Substitutions in a minibinder against an archaeal DUF3168 protein

The site on this archaeal DUF3168 domain-containing protein posed a problem of mixed chemistry. Phenylalanine rings lay among charged side chains and loop backbone, so a binder had to cover nonpolar surface without stranding the polar groups beside it.

Target sequence: MVNKDTVFEDTFNVIWDLINGNVPDPESRTNTQWIFASFPDTTKRTFGGYPIIIVSNPRLSLVRGMNFSKNMYGNTILVNLDIYDTKSSRIDTIGSLIYKAFRDNISTLKSQKLHNMRMNASTTSTGVINGKKIHNRTFVVIFDYAE

Starting 74-residue binder: HNFKAYDNMSRADAAVMARFILRKAQAAYRPGLGVSPEALQQEIDLARFLARRSGDPELLRQVNDFAEEVRRNQ

This is the structural model for those sequences.
Amino acid sequence: MVNKDTVFEDTFNVIWDLINGNVPDPESRTNTQWIFASFPDTTKRTFGGYPIIIVSNPRLSLVRGMNFSKNMYGNTILVNLDIYDTKSSRIDTIGSLIYKAFRDNISTLKSQKLHNMRMNASTTSTGVINGKKIHNRTFVVIFDYAE
Amino acid sequence: HNFKAYDNMSRADAAVMARFILRKAQAAYRPGLGVSPEALQQEIDLARFLARRSGDPELLRQVNDFAEEVRRNQ
């Protein structure tokens, strides 16, 4: 029971480390954070502009796995990866790099009990943030969690 | 805020998730490039929802204490 305290944090950290280690900043910004755990305060002078990636909290889908059997949880873990950018075509490039980062590191994911990696994408939305036209697309990375 | 993704979460899992979100929000609240006020409030709202679902009154109190700290410093 005690090890359940870390399953969400461990999954978040694995995904966080893979994206940060394998997805280069398309703007080559030095000393500038562009990957975040929550949407940043874009009004701060320290905000380095777009693109940005938001790595969302992991969530479980328990509908398919009602039994937490001795050898398998039977849960699907989903993580939203939200990309915001002024250039919509660059969002698709970043999404491809994220997919590549996971595909190239499947053995690492499996060692963390994250199996059958797959990724879906939303349509692109467009809005205005601080007077700028900003495009957003959500990629959902999906794993089957198994002991 | 769409909390439907958490509708089927067990009470124990809700407690684990709420603790994670609370710790993450507290770390992000520290000085520096901060989280947007709207995103921070969304994290607090989710942590509260999950704490209520967990049935853990101490966890709910901890979330509410943090929420008040944030409100006082805004």

Each mutant was made from the best design so far, called the template, and compared with it. All structures and outcomes here were predicted by computation, and none was tested in the laboratory.

1. With asparagine in place of Glu43, in the binder's second helix, computed binding went down. The glutamate had hydrogen-bonded to target Asn57, and the mutant could not be placed reliably on the target. The shorter, neutral amide may have fallen short of that partner.

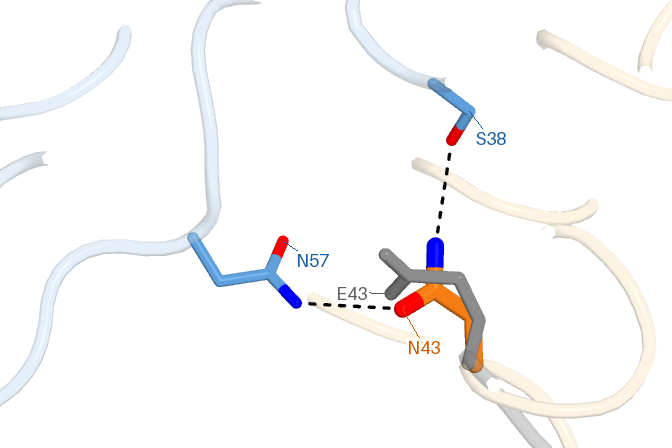
Asparagine (orange) in place of Glu43 (gray), with target Ser38 and Asn57 (blue). Throughout, dashed lines are the polar contacts of just the one model drawn; the text goes by what most predictions agree on, which may be fewer bonds.

2. Isoleucine in place of Arg23, in the first helix, gave a poorer predicted binder. The arginine had formed a salt bridge with target Glu9, which a hydrocarbon side chain cannot do. That loss probably explained why no dependable complex emerged.

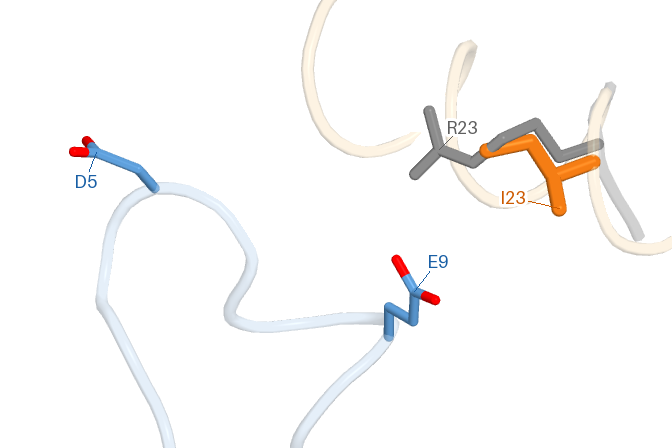
Isoleucine in place of Arg23, with target Asp5 and Glu9.

3. The mutant with glutamate in place of Ala39, in the second helix, was predicted to bind far more weakly. The alanine's methyl group had rested against target Phe39. The mutant's position was uncertain, but a long, charged side chain plausibly fitted badly beside the ring.

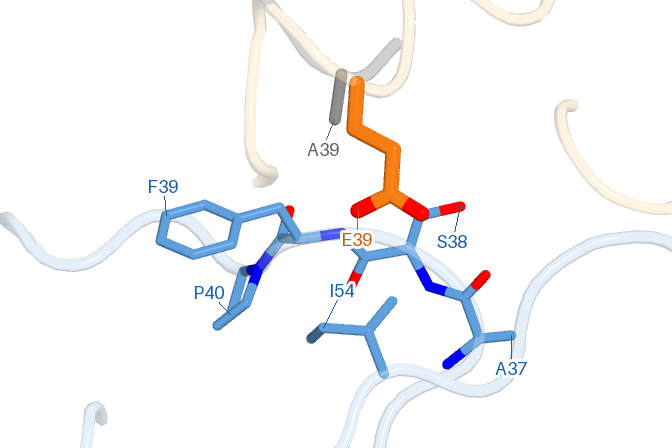
Glutamate in place of Ala39, overlaid on the template's pose near target Ser38, Phe39 and Pro40.

4. Phenylalanine in place of Ser36, in the binder's loop, sent computed binding sharply down. The serine had lain against target Phe39, their backbones joined by a hydrogen bond. No clear binding mode remained, perhaps because the bulky ring kept the backbones apart.

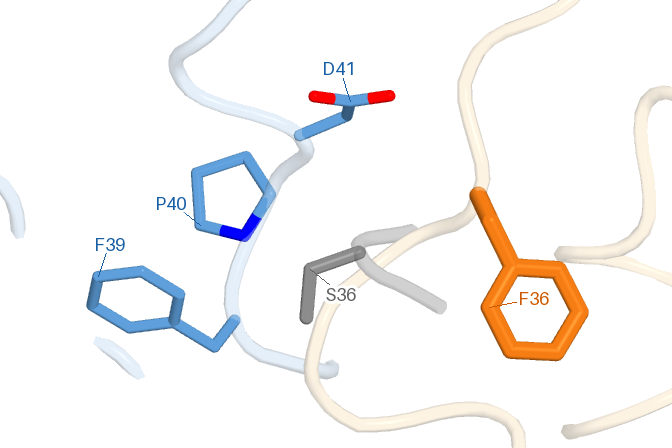
Phenylalanine in place of Ser36, overlaid on the template's pose near target Phe39, Pro40 and Asp41.

5. Glycine in place of Phe20, in the first helix, made a much poorer predicted binder. The ring had covered target Glu9 and Phe12, and the mutant found no settled position. Glycine removes that packing surface and tends to loosen helices, and either effect could have contributed.

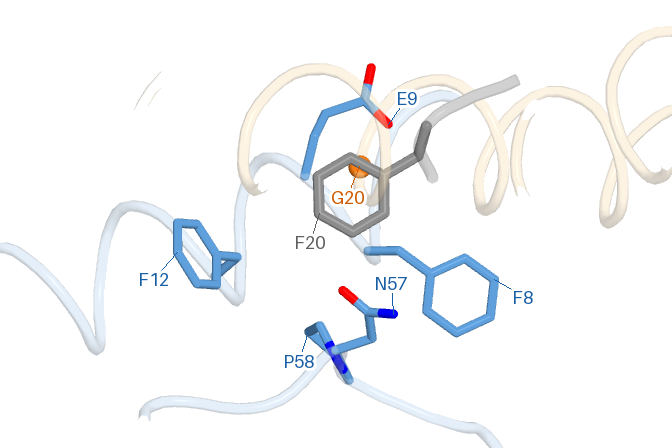
Glycine in place of Phe20, with target Phe8, Glu9 and Phe12.

6. With leucine in place of Glu43, computed binding went down steeply. Leucine's side chain could not hydrogen-bond to target Asn57, and the complex was poorly defined. Together with the milder loss for asparagine, this suggested that the position needed both polarity and reach.

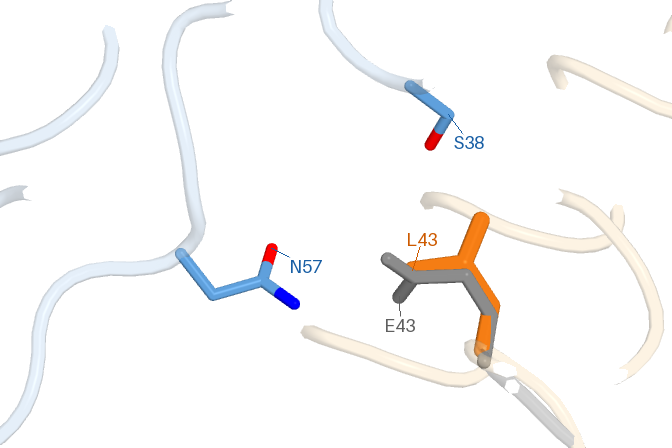
Leucine in place of Glu43, overlaid on the template's pose near target Ser38 and Asn57.

7. The mutant with isoleucine in place of Asp13, in the first helix, was predicted to bind far more tightly. The aspartate had only grazed target Lys4, Phe8 and Leu60, whereas isoleucine settled against Phe8 and Met72. Trading a charge for hydrocarbon on this nonpolar patch apparently outweighed the contacts lost between binder Met9 and target Phe8, and between binder Met17 and target Asn57. This mutant replaced the starting design as the template.

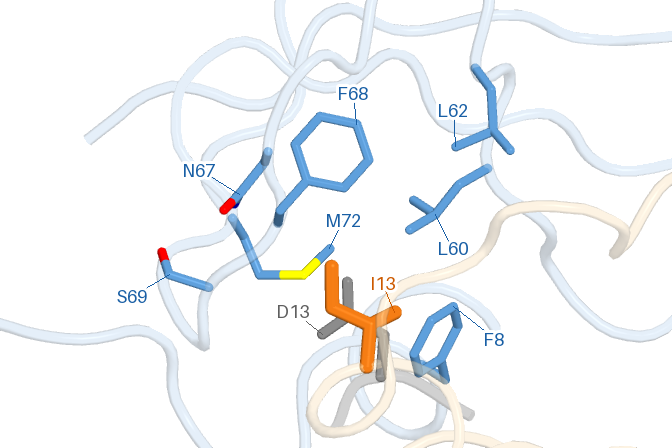
Isoleucine in place of Asp13, with target Phe8, Leu60 and Met72.

8. Isoleucine in place of Met17, one helical turn further on, produced a far poorer predicted binder. Both side chains touched target Phe8, but binder Ile13 lost its contact with target Met72. Isoleucine branches close to the backbone and may have shifted the packing where flexible methionine had adapted.

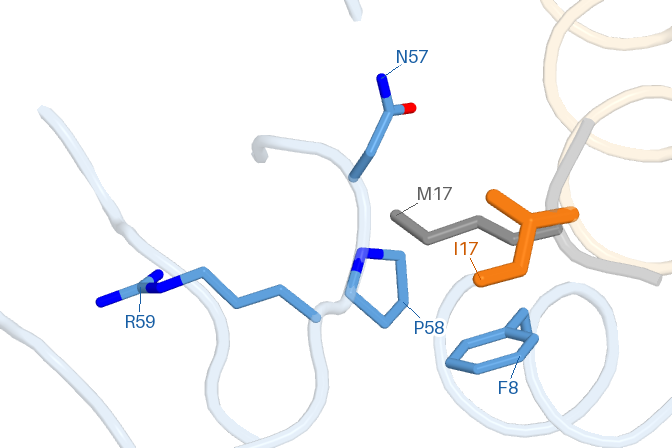
Isoleucine in place of Met17, with target Phe8, Asn57 and Pro58.

9. With methionine in place of Ser10 and tyrosine in place of Ser36, computed binding went far down. In the template, Ser10 of the first helix had touched target Phe68, and Ser36 had kept its backbone bond to target Phe39. The mutant had no reliable placement. This echoed the earlier aromatic substitution at position 36, although the methionine could also have been responsible.

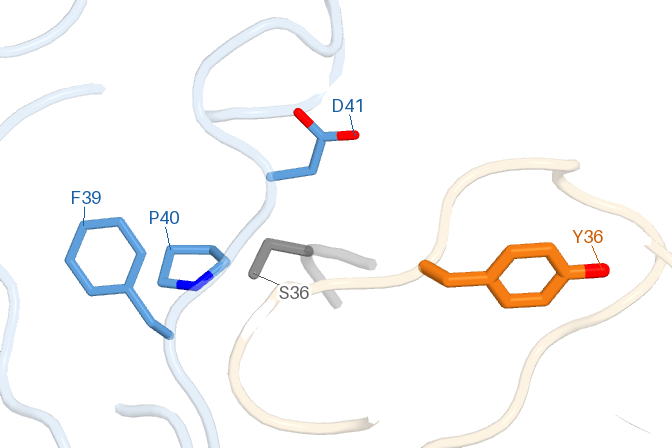
Tyrosine in place of Ser36, overlaid on the template's pose near target Phe39, Pro40 and Asp41.

10. The mutant carrying methionine in place of Ala12 and phenylalanine in place of Met17 was predicted to bind more weakly. Ala12 had lacked a steady partner, and Met12 merely brushed target Lys4. Phe17 kept the contact with target Phe8 and added Asn57. These first-helix contacts did not explain the decline, and neither substitution was tried alone.

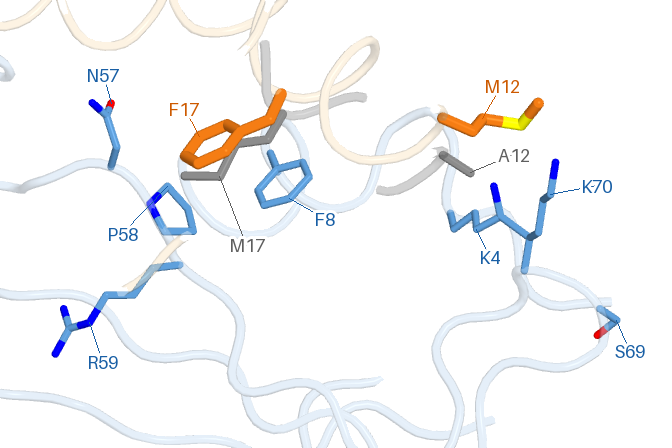
Methionine in place of Ala12 and phenylalanine in place of Met17, with target Lys4, Phe8 and Asn57.

11. Threonine in place of Asn8, early in the first helix, left computed binding essentially unchanged. Asparagine had skimmed target Leu62 and Phe68, and threonine skimmed only Leu62, so neither seemed to contribute much. The template kept its asparagine.

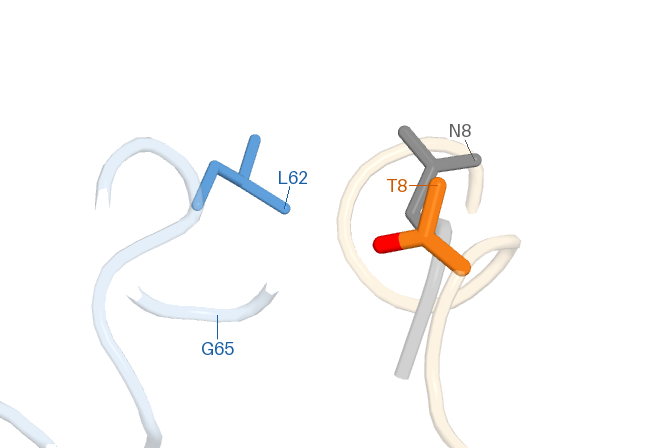
Threonine in place of Asn8, with target Leu62 and Gly65.

12. Tryptophan in place of both Tyr6 and Ile13 yielded a poorer predicted binder. Trp6 leaned on target Arg59 as the tyrosine had. Trp13 kept target Phe8 and Met72 and also reached Lys4 and Val7, while binder Met17 regained target Asn57. The broader contact did not account for the loss, which could have come from either tryptophan.

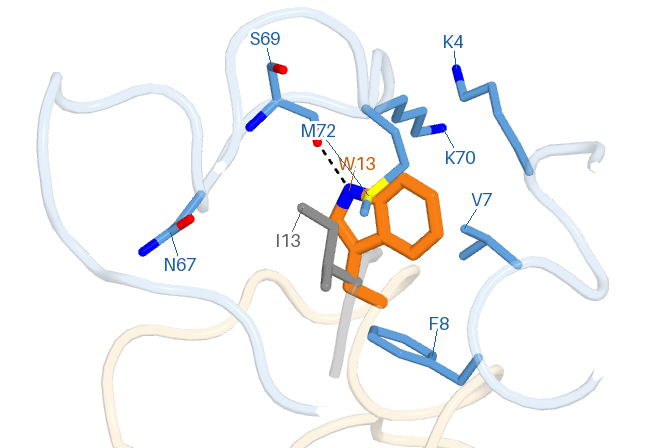
Tryptophan in place of Ile13, with target Lys4, Val7, Phe8 and Met72.

13. Asparagine in place of Asp7, together with arginine in place of Phe20, drove computed binding sharply down. Asp7 had made no lasting contact, whereas Phe20 had nestled among target Phe8, Glu9, Phe12, Asn57 and Pro58. The mutant gave no trustworthy complex. Given the glycine result, losing the ring was the likelier cause, though this pair did not isolate it.

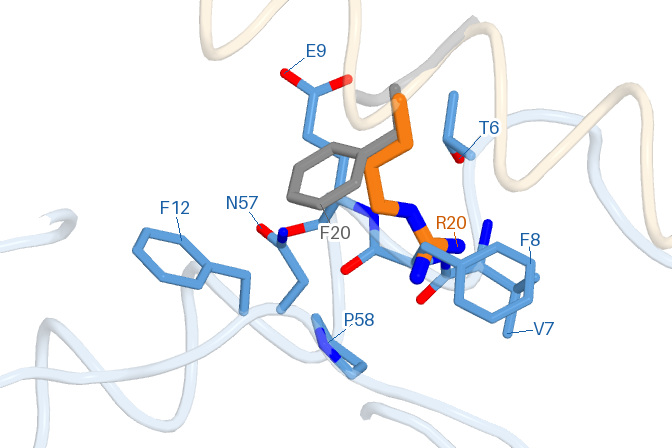
Arginine in place of Phe20, overlaid on the template's pose near target Phe8, Glu9 and Phe12.

14. Glutamine in place of Met17 gave a better predicted binder. It lay against target Phe8 as methionine had, and added a hydrogen bond to the backbone of target Pro58. A flexible chain with a polar tip, which neither isoleucine nor phenylalanine offered, seemed to suit this boundary between ring and backbone. The mutant became the template.

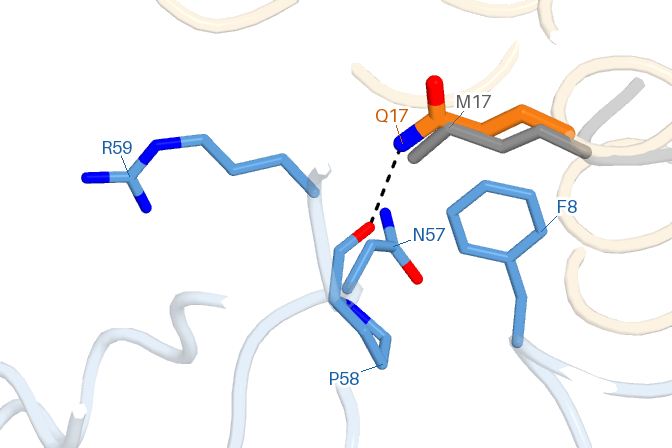
Glutamine in place of Met17, with target Phe8, Asn57 and Pro58.

15. With glutamate in place of Ala12 and proline in place of Val35, computed binding went up. Glu12 formed a salt bridge with target Lys4, where alanine had found no regular partner. In the loop, Val35 had rested on target Ser38, while proline only lightly touched Ser38 through Asp41. Nearby, binder Leu33 gained contacts with target Phe36, Pro40 and Lys44. The new charge pair, a reshaped loop or both may have helped, and both substitutions entered the template.

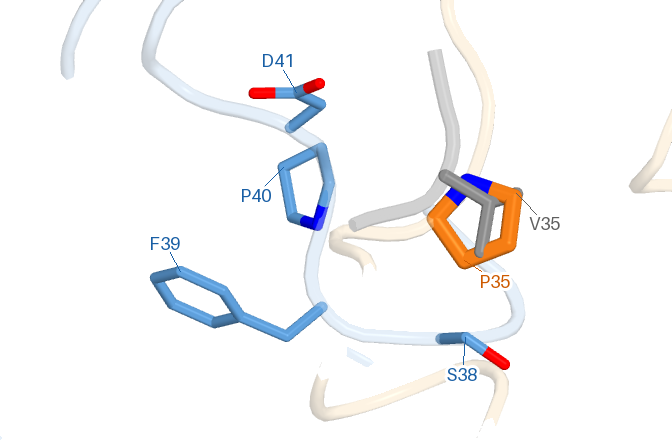
Proline in place of Val35, with target Ser38, Phe39, Pro40 and Asp41.

16. The mutant with phenylalanine in place of Tyr6 and glutamate in place of Val16, both in the first helix, was predicted to bind much more weakly. Tyr6 no longer had a steady contact, but Val16 had sat against target Lys4, Asp5 and Phe8. The mutant's placement was unresolved. A negative charge beside Asp5 and the Phe8 ring was the more plausible cause, although the substitutions were not separated.

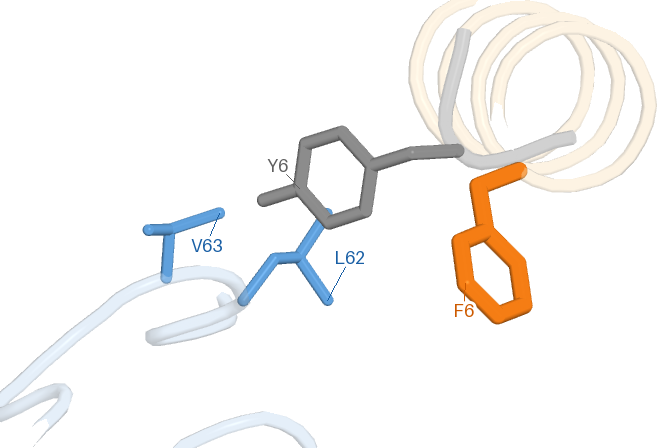
Phenylalanine in place of Tyr6, overlaid on the template's pose near target Leu62 and Val63.

The best design overall was mutant 15, which carried Glu12, Ile13, Gln17 and Pro35. It was a far better predicted binder than the start, with a confidently modelled interface.

Final sequence: HNFKAYDNMSREIAAVQARFILRKAQAAYRPGLGPSPEALQQEIDLARFLARRSGDPELLRQVNDFAEEVRRNQ

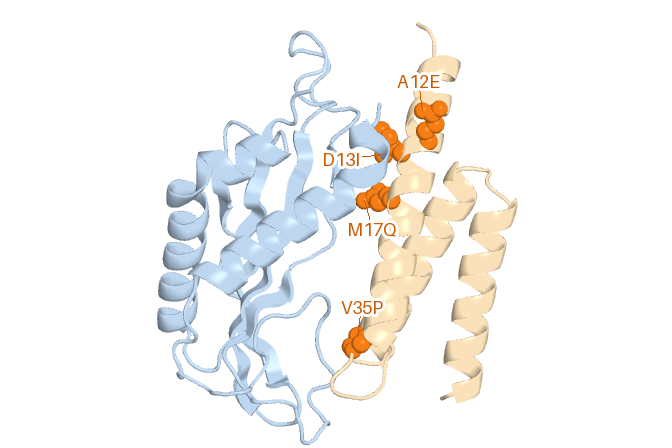
The final complex, with the target pale blue, the binder pale orange and the side chains that differ from the start as orange spheres.

The predictions favored a first helix with a nonpolar center, in which Ile13, Val16 and the aromatic Phe20 gathered around target Phe8. Polar side chains bordered it: Glu12 and Arg23 paired with target Lys4 and Glu9, respectively, Gln17 bonded to the backbone of target Pro58, and Lys24 bonded to target Asn57 and the Ala37 backbone. In the binder's loop, Leu33 supplied nonpolar packing, while the small Gly34 and Ser36 made backbone bonds to target Asp41 and Phe39. The second helix did best with a small Ala39 and a long, polar Glu43 reaching target Ser38 and Asn57.

The same predictions argued against an aromatic ring at binder position 36, a long acidic side chain at 39, isoleucine at 17, and giving up Phe20, Arg23 or Glu43. Tryptophan at 13, glutamate at 16 and phenylalanine at 17 also looked worth avoiding, though each was seen only alongside another substitution.